Substitutions in a minibinder against a Riflebacteria aspartic protease

The target was a retroviral-like aspartic protease family protein from a Riflebacteria bacterium.

Target: MRWGRPFDPKAEAIWVRGTLVGRQGREQQFLLLVDTGTPETIVDDELAAQIGLDRSQEIGPAHFRGFTGPQKGYYVMADQLQVFGRTVAPFRVACCPCDPEFEIDGLLGLDFLRDTVVTLDFKQGRILLED

Starting binder: SDREEKEALYDEIFDELAKMFSIYYELQREARKKKGKKRPRIQALIRELREQIRRFRRLFRGSKSVESLKELLREVREFRKSFKEKAKDVLRSQ

Predicted structure:
């Protein structure tokens, strides 16, 4: 299966839209930064909580290195994550507060990407995902 | 179906938000380059754009119907186009 989306080739970051499905069919749209330097997908804990993925559903502690030093969060099992129409179910996410300065909802990491071919075409400004 | 229509509207709204992020980062680069009188005007644009991005993200996350998504899309497009012209004027003014 193959999907392509435009991005601004002059932008400093590449964003994708993710649909995260939490508990009881509750879902939310997440603005995710594509980050191949991040091994695990990280989402904003307040948004995750809105779909039932709060600390009461924690399956383990998560630790990250943020700009101001180590940060703490928690892992939860989402029912699924969909990006570009590709769905991975179930999908574990790490939840922590996102930096309010960046206005993003999370980072799309290698755990979603590693079973795909990702193409970044900066000449045409397209991101392509193939599974 | 409602679901297919919502997905298309999500993509259109997302594309508009991505364009606003591009303007936001461009303004930040310009603010770092400029010294003197022009920098405070660019910083005011950055603050305005950030506040609207926050507002639109909040509305986007709260919009549950096709009709609310359509209204949001119109509002985001209107703002982005108007704001882009305002930003061009500030960046060109000498």
């Amino acid at each position: 299966m193959r999907w392509g989306r435009p991005f601004d080739p002059k932008a400093e970051a590449i964003w994708v839209r993710g649909t995260l499905v939490g508990r009881q069919g509750r879902e939310q749209q997440f603005l995710l930064l594509v980050d191949t330097g991040t091994p695990e997908t990280i989402v904003d804990d307040e948004l995750a909580a809105q779909i039932g993925l709060d600390r009461s559903q924690e399956i383990g502690p998560a630790h990250f290195r943020g700009f101001t030093g180590p940060q703490k969060g928690y892992y939860v099992m989402a029912d699924q994550l969909q990006v570009f129409g590709r769905t991975v179910a179930p999908f574990r996410v790490a939840c922590c507060p996102c930096d309010p300065e960046f206005e993003i909802d999370g980072l799309l990491g290698l755990d979603f990407l590693r079973d795909t071919v990702v193409t970044l075409d900066f000449k045409q400004g397209r991101i392509l995902l193939e599974d | 179906s409602d679901r297919e229509e919502k997905e298309a509207l999500y993509d259109e709204i997302f594309d508009e938000l991505a364009k606003m992020f591009s303007i936001y980062y461009e303004l930040q680069r310009e603010a770092r380059k400029k010294k003197g009188k022009k920098r405070p005007r660019i910083q005011a644009l950055i603050r305005e754009l950030r506040e609207q991005i926050r507002r639109f993200r909040r509305l986007f996350r709260g919009s549950k119907s096709v009709e609310s998504l359509k209204e949001l899309l119109r509002e985001v497009r209107e703002f982005r186009k108007s704001f882009k012209e305002k930003a061009k004027d500030v960046l060109r003014s000498q």

All structures and binding changes were computed predictions, unconfirmed by measurement.

The first trial made D11L and F21R in helix 1, where Asp11 formed salt bridges with target Arg5 and Arg17, and Phe21 lay against target Trp15 and Glu103. The variant showed far poorer predicted binding, so the starting design remained the baseline. No reliable complex emerged. Lost charge pairing, a charge in a hydrophobic site, or both may have been responsible.

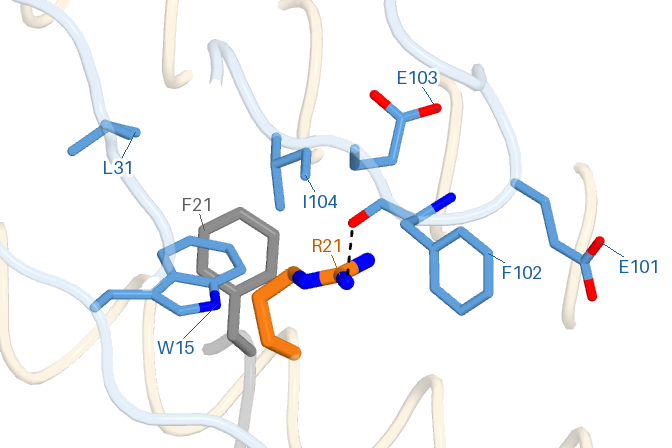
F21R, with the old side chain gray, the new one orange, and target residues including Trp15 and Glu103 blue. These views use one predicted model apiece and draw its polar contacts as dashes; a bond that most other predictions lack is treated as absent in the text.

Next came S22V in helix 1 and R61I in helix 2. Ser22 hydrogen-bonded to target Asp8, while Arg61 touched target Gln28 and Leu47 and paired with Asp105. On this prediction, binding would be about the same. Val22 met target Asp8 and Ala11, and Ile61 kept the packing without the salt bridge, suggesting that bridge was dispensable.

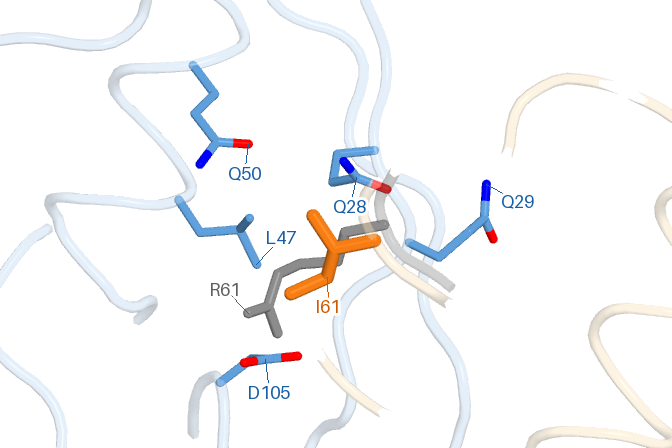
R61I near target Gln28, Leu47 and Asp105.

F14S and R29K changed a helix 1 ring resting on target Trp15, Val16, Arg17 and Leu31, and an arginine paired with target Glu12. Predicted affinity was essentially unaltered. Lys29 kept the salt bridge, but Ser14 reached only target Arg17. The contacts did not explain why so much lost packing was tolerated.

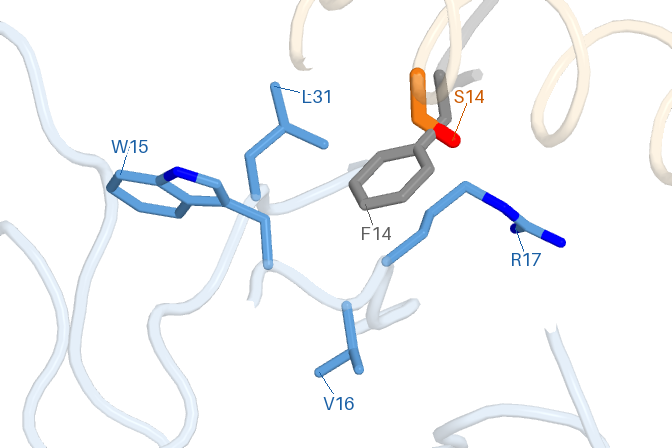
F14S near target Trp15, Val16, Arg17 and Leu31.

Q28M was tried with R57K. Binder Gln28 had no stable contact, whereas Arg57 in helix 2 touched target Leu31, hydrogen-bonded to the Glu103 and Ile104 backbone, and paired with Glu103 and Asp105. The variant showed little change in predicted binding. Met28 grazed target Glu101, and Lys57 kept the salt bridges, which probably sufficed.

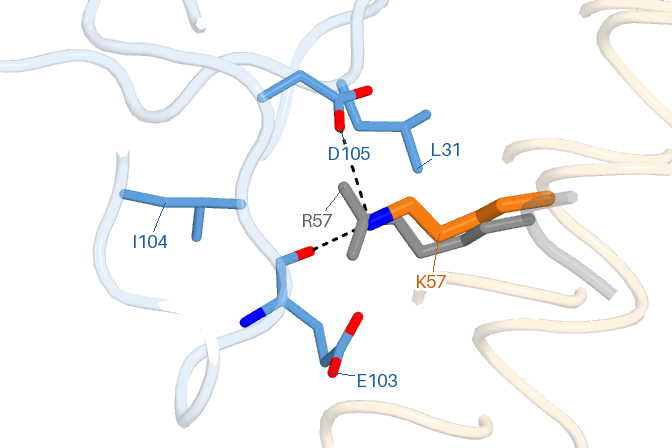
R57K near target Glu103, Ile104 and Asp105.

S22V, removing the hydroxyl bonded to target Asp8, returned with R54K. Arg54 in helix 2 bonded to the target's Pro100 backbone and paired with Glu103. By this prediction, binding would hardly differ. Val22 again met target Asp8 and Ala11, and Lys54 only rested against Glu103, so the lost polar contacts seemed to matter little.

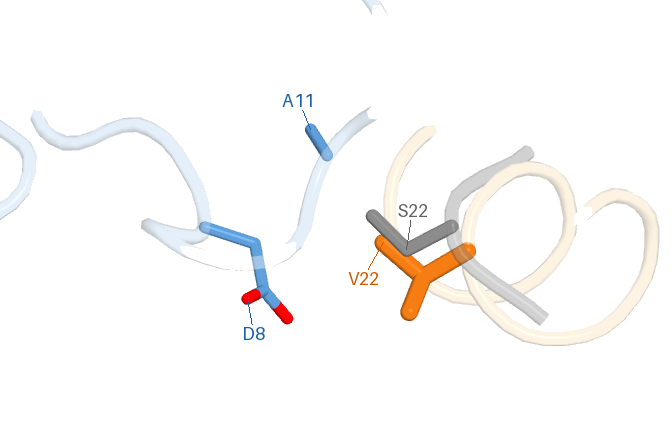
S22V near target Asp8 and Ala11.

F21M and R50Q replaced the ring on target Trp15 and a helix 2 arginine engaging target Pro100, Glu101 and Glu103. Computed affinity stayed level, leaving the original baseline in place. Met21 preserved the packing and Gln50 hydrogen-bonded to target Glu103, so both appeared to be adequate stand-ins.

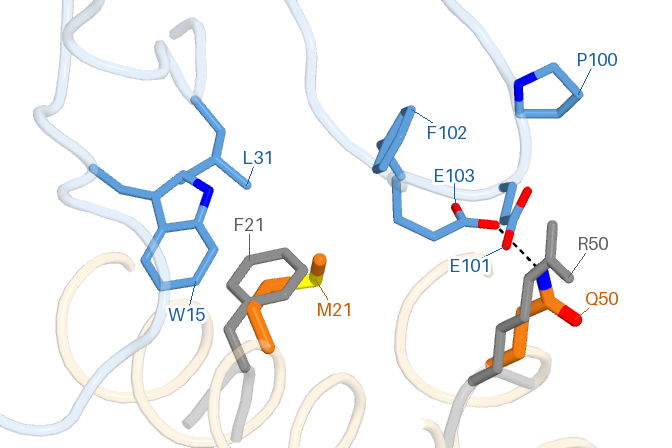
F21M and R50Q near target Trp15, Pro100 and Glu103.

F21L and Y25W sat a turn apart in helix 1. Phe21 touched target Trp15 and Glu103, and Tyr25 touched only Glu12. The variant showed better predicted binding and became the baseline. Leu21 added target Leu31, while Trp25 spread across target Glu12, Ala13, Trp15, Leu33 and Phe102. The larger indole probably covered more hydrophobic surface, perhaps with leucine making room, although neither substitution was tested alone.

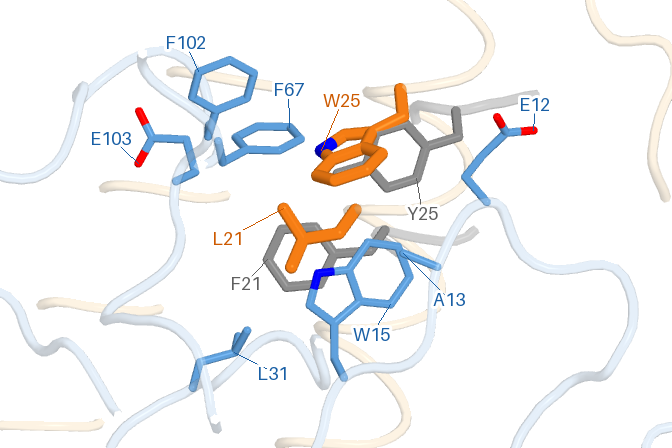
Y25W and F21L near target Glu12, Trp15, Leu31 and Phe102.

L17M and R57I altered a helix 1 leucine on target Leu31 and the arginine holding the target's Glu103 to Asp105 loop. On this prediction, the pair would make binding much weaker. Met17 made no lasting contact, and Ile57 merely touched target Glu103. Isoleucine offered that acidic loop neither charge nor side-chain hydrogen bonds, a likely cost, though L17M may have contributed.

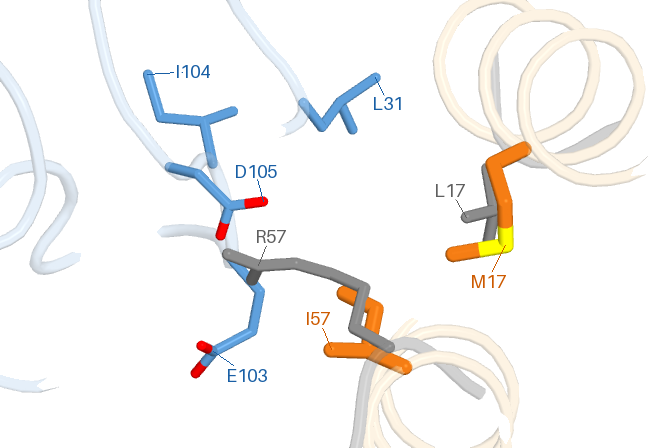
R57I and L17M near target Leu31, Glu103 and Asp105.

S22V was then combined with R61K. Ser22 now lay against target Ala11 and Trp15, and Arg61 still engaged target Gln28, Leu47 and Asp105. Predicted affinity was about unchanged. Val22 traded target Trp15 for Asp8, and Lys61 retained the packing and salt bridge, apparently an even exchange.

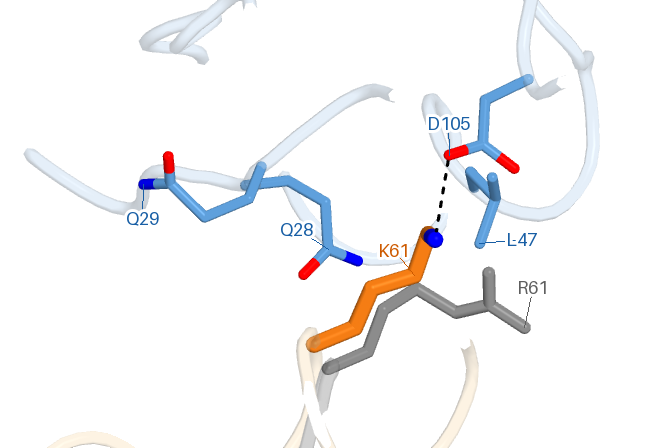
R61K near target Gln28, Leu47 and Asp105.

R3P and R61G removed the arginines paired with target Glu27 and Asp105, respectively. The variant showed poorer modelled binding. Pro3 held no contact, and Gly61 kept only a backbone hydrogen bond to target Gln28. Since isoleucine had been tolerated at position 61, lost packing seemed a likelier cost there than lost charge. Proline and glycine can also destabilize helices.

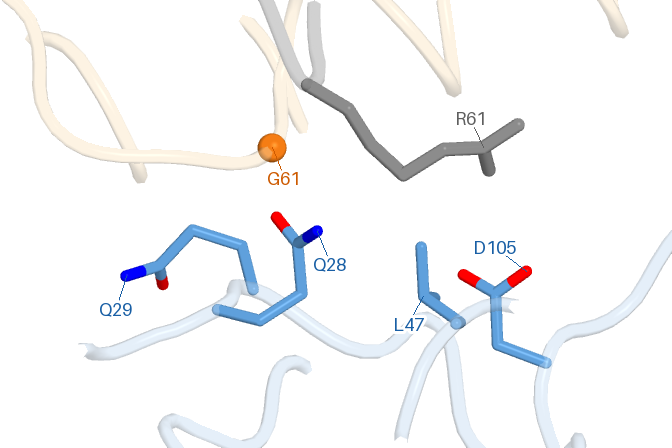
R61G near target Gln28, Leu47 and Asp105.

F14E and R57I changed the ring lying across target Val16, Arg17 and Gln29 to Leu31, and the arginine at the acidic loop. Binding was predicted to be far weaker. The binder could not be placed with confidence, plausibly because a nonpolar patch and a charged anchor were disrupted together.

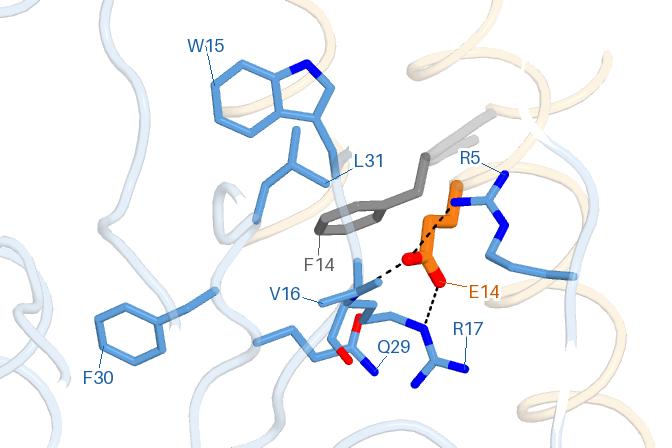
F14E near target Val16, Arg17, Phe30 and Leu31.

Y10L and S22G, both in helix 1, replaced a tyrosine on target Arg17 and Gln29 and the serine on target Ala11 and Trp15. Expected affinity was essentially unaltered. Leu10 kept the same partners and Gly22 only brushed target Trp15, suggesting that neither the ring nor the serine was essential.

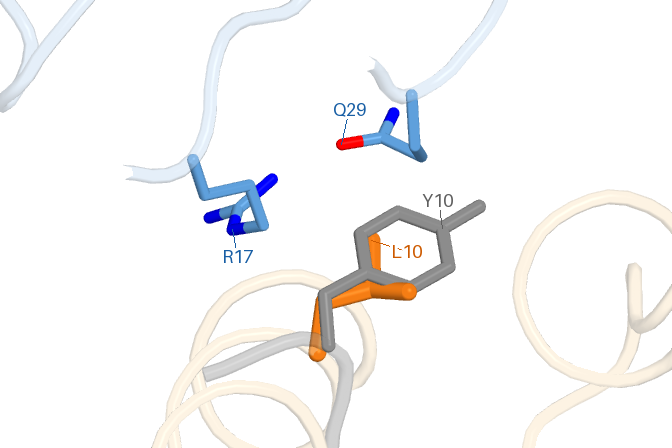
Y10L near target Arg17 and Gln29.

A18S and R54I changed a helix 1 alanine against target Trp15 and an arginine paired with target Glu103. The variant showed much the same predicted binding. Both new residues kept the packing, and the lost salt bridge again suggested that charge at position 54 was optional.

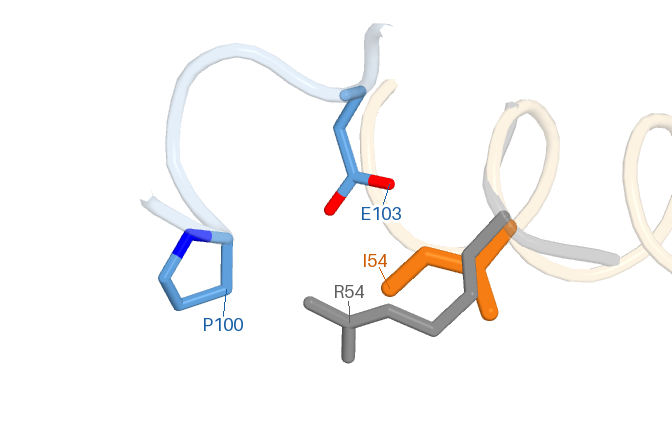
R54I near target Pro100 and Glu103.

A18L and L21D involved neighbors on target Trp15, with Leu21 also reaching target Leu31 and Glu103. On this prediction, they would weaken binding. The binder shifted, with Leu18 on target Trp15 and Asp21 scarcely reaching it. A carboxylate probably suited this hydrophobic site beside target Glu103 poorly, and the bulkier Leu18 may have added crowding.

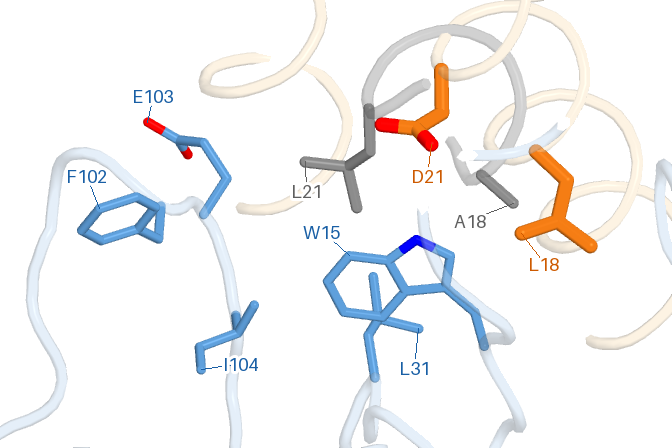
L21D and A18L near target Trp15, Leu31 and Glu103.

F14Q and R29Y replaced the ring on the target's strands and the arginine paired with target Glu12. Predicted affinity was severely compromised. Gln14 kept some packing and hydrogen-bonded to the target's Trp15 and Arg17 backbone, while Tyr29 lost contact. Because F14S had been tolerated alongside Lys29, the missing positive charge was a plausible cause, though it was not isolated.

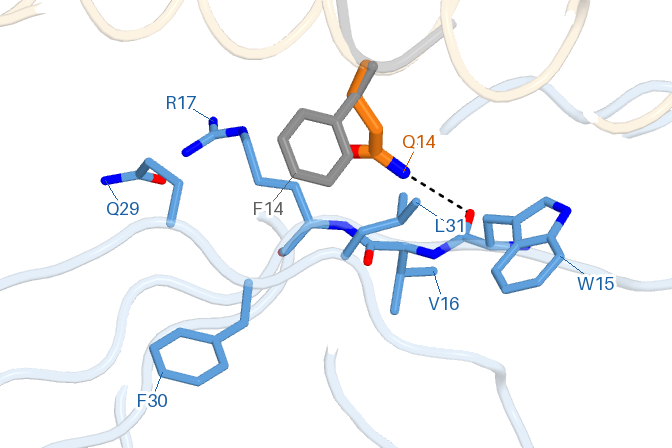
F14Q near target Trp15, Arg17 and Leu31.

E7P and F14L changed a helix 1 glutamate paired with target Arg17 and the same strand-facing ring. The variant showed poorer computed binding. Pro7 hardly reached target Arg17, Leu14 touched only Arg17 and Leu31, and binder Arg3 lost its bridge to target Glu27. Proline may have distorted the start of the helix, compounding the lost contacts.

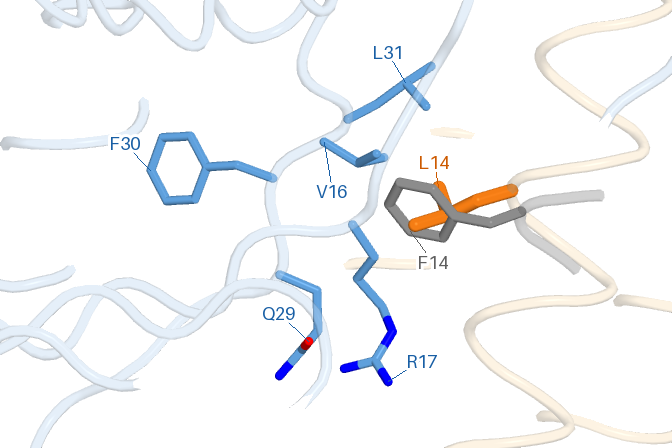
F14L near target Arg17, Gln29 and Leu31.

R57E and F60H, in helix 2, replaced the arginine at the acidic loop and a ring on target Gln29. Binding was predicted to weaken. His60 kept its contact, but Glu57 lost the loop interactions and sat near target Asp105, making charge repulsion a likely contributor.

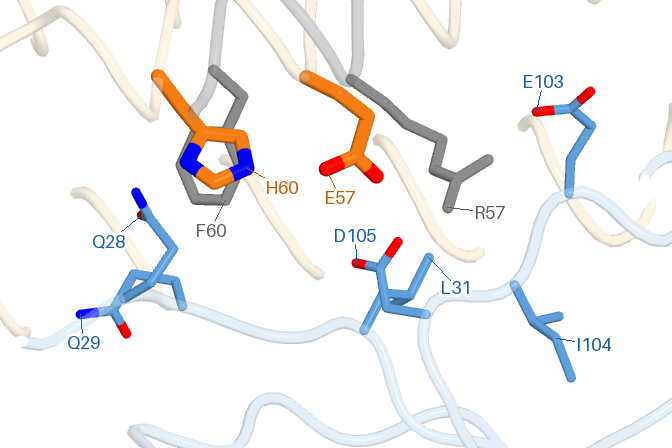
R57E and F60H near target Gln29, Glu103 and Asp105.

R54K and R57K swapped arginines that both paired with target Glu103, with Arg57 also engaging target Ile104 and Asp105. Predicted affinity improved, and both substitutions joined the baseline. Lys54 paired with target Glu103, while Lys57 bonded to that residue's backbone and paired with Asp105. Binder Tyr24 and Trp25 gained contacts with target Phe102, so the slimmer lysines may have let the loop settle against helix 1. Each had appeared in a neutral trial earlier, suggesting that context mattered.

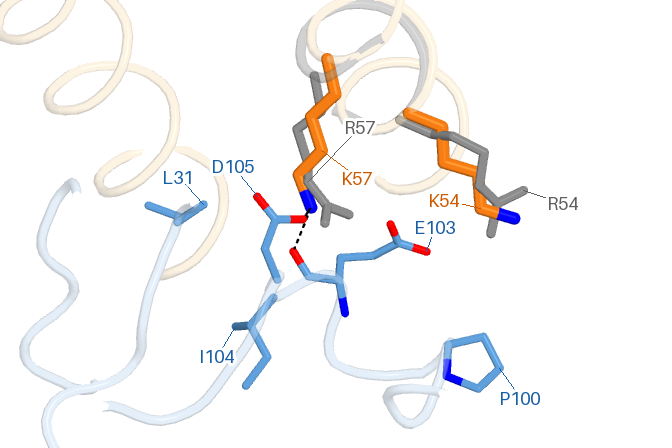
R57K and R54K near target Glu103, Ile104 and Asp105.

Q28M and F60W changed binder Gln28, now bonded to the target's Glu101 backbone, and the ring on target Gln29. The variant showed roughly unchanged predicted binding and was not kept. Met28 touched target Glu101 and Phe102, and Trp60 added target Arg17 and Phe30. Binder Phe14 moved off target Gln29 and Phe30, so packing may simply have been redistributed.

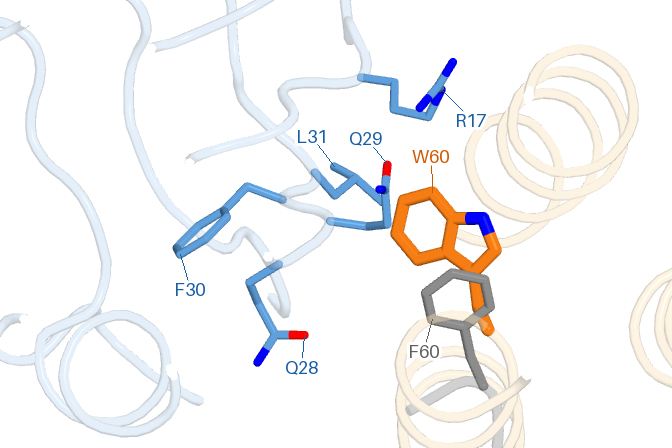
F60W near target Arg17, Gln29 and Phe30.

The best design carried F21L, Y25W, R54K and R57K, and was predicted to bind far better than the start: SDREEKEALYDEIFDELAKMLSIYWELQREARKKKGKKRPRIQALIRELREQIKRFKRLFRGSKSVESLKELLREVREFRKSFKEKAKDVLRSQ

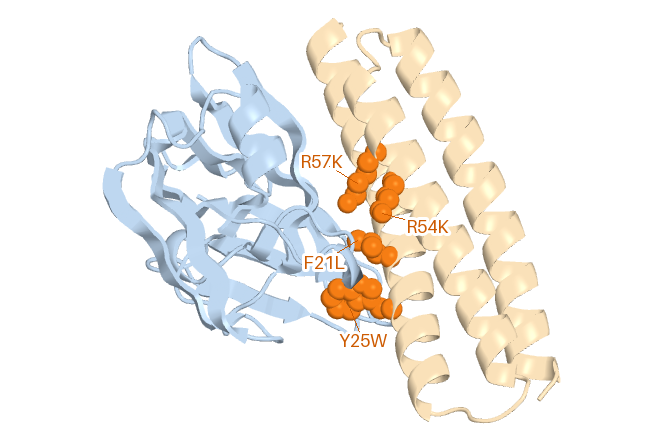
The final complex, with the target pale blue, the binder pale orange and the substituted side chains as orange spheres.

Overall, the predictions favored a hydrophobic center on helix 1, with binder Leu21 and Trp25 covering target Trp15, Leu31, Leu33 and Phe102. Binder Phe14 extended it across the strands and was the safest choice there, although serine was tolerated once. Around this center they favored complementary charges: acidic binder residues 7 and 11 facing target Arg17 and Arg5, a basic residue 29 facing Glu12, and especially a basic residue 57 at the Glu103 to Asp105 loop, best as lysine together with Lys54.

Binder positions 10, 22, 28, 50, 54 and 60 were more forgiving, and position 61 accepted side chains that still reached target Leu47. With the caution that every substitution came in a pair, the predictions argued against charge at position 21, a nonpolar or acidic residue at 57, glycine at 61 and proline early in helix 1.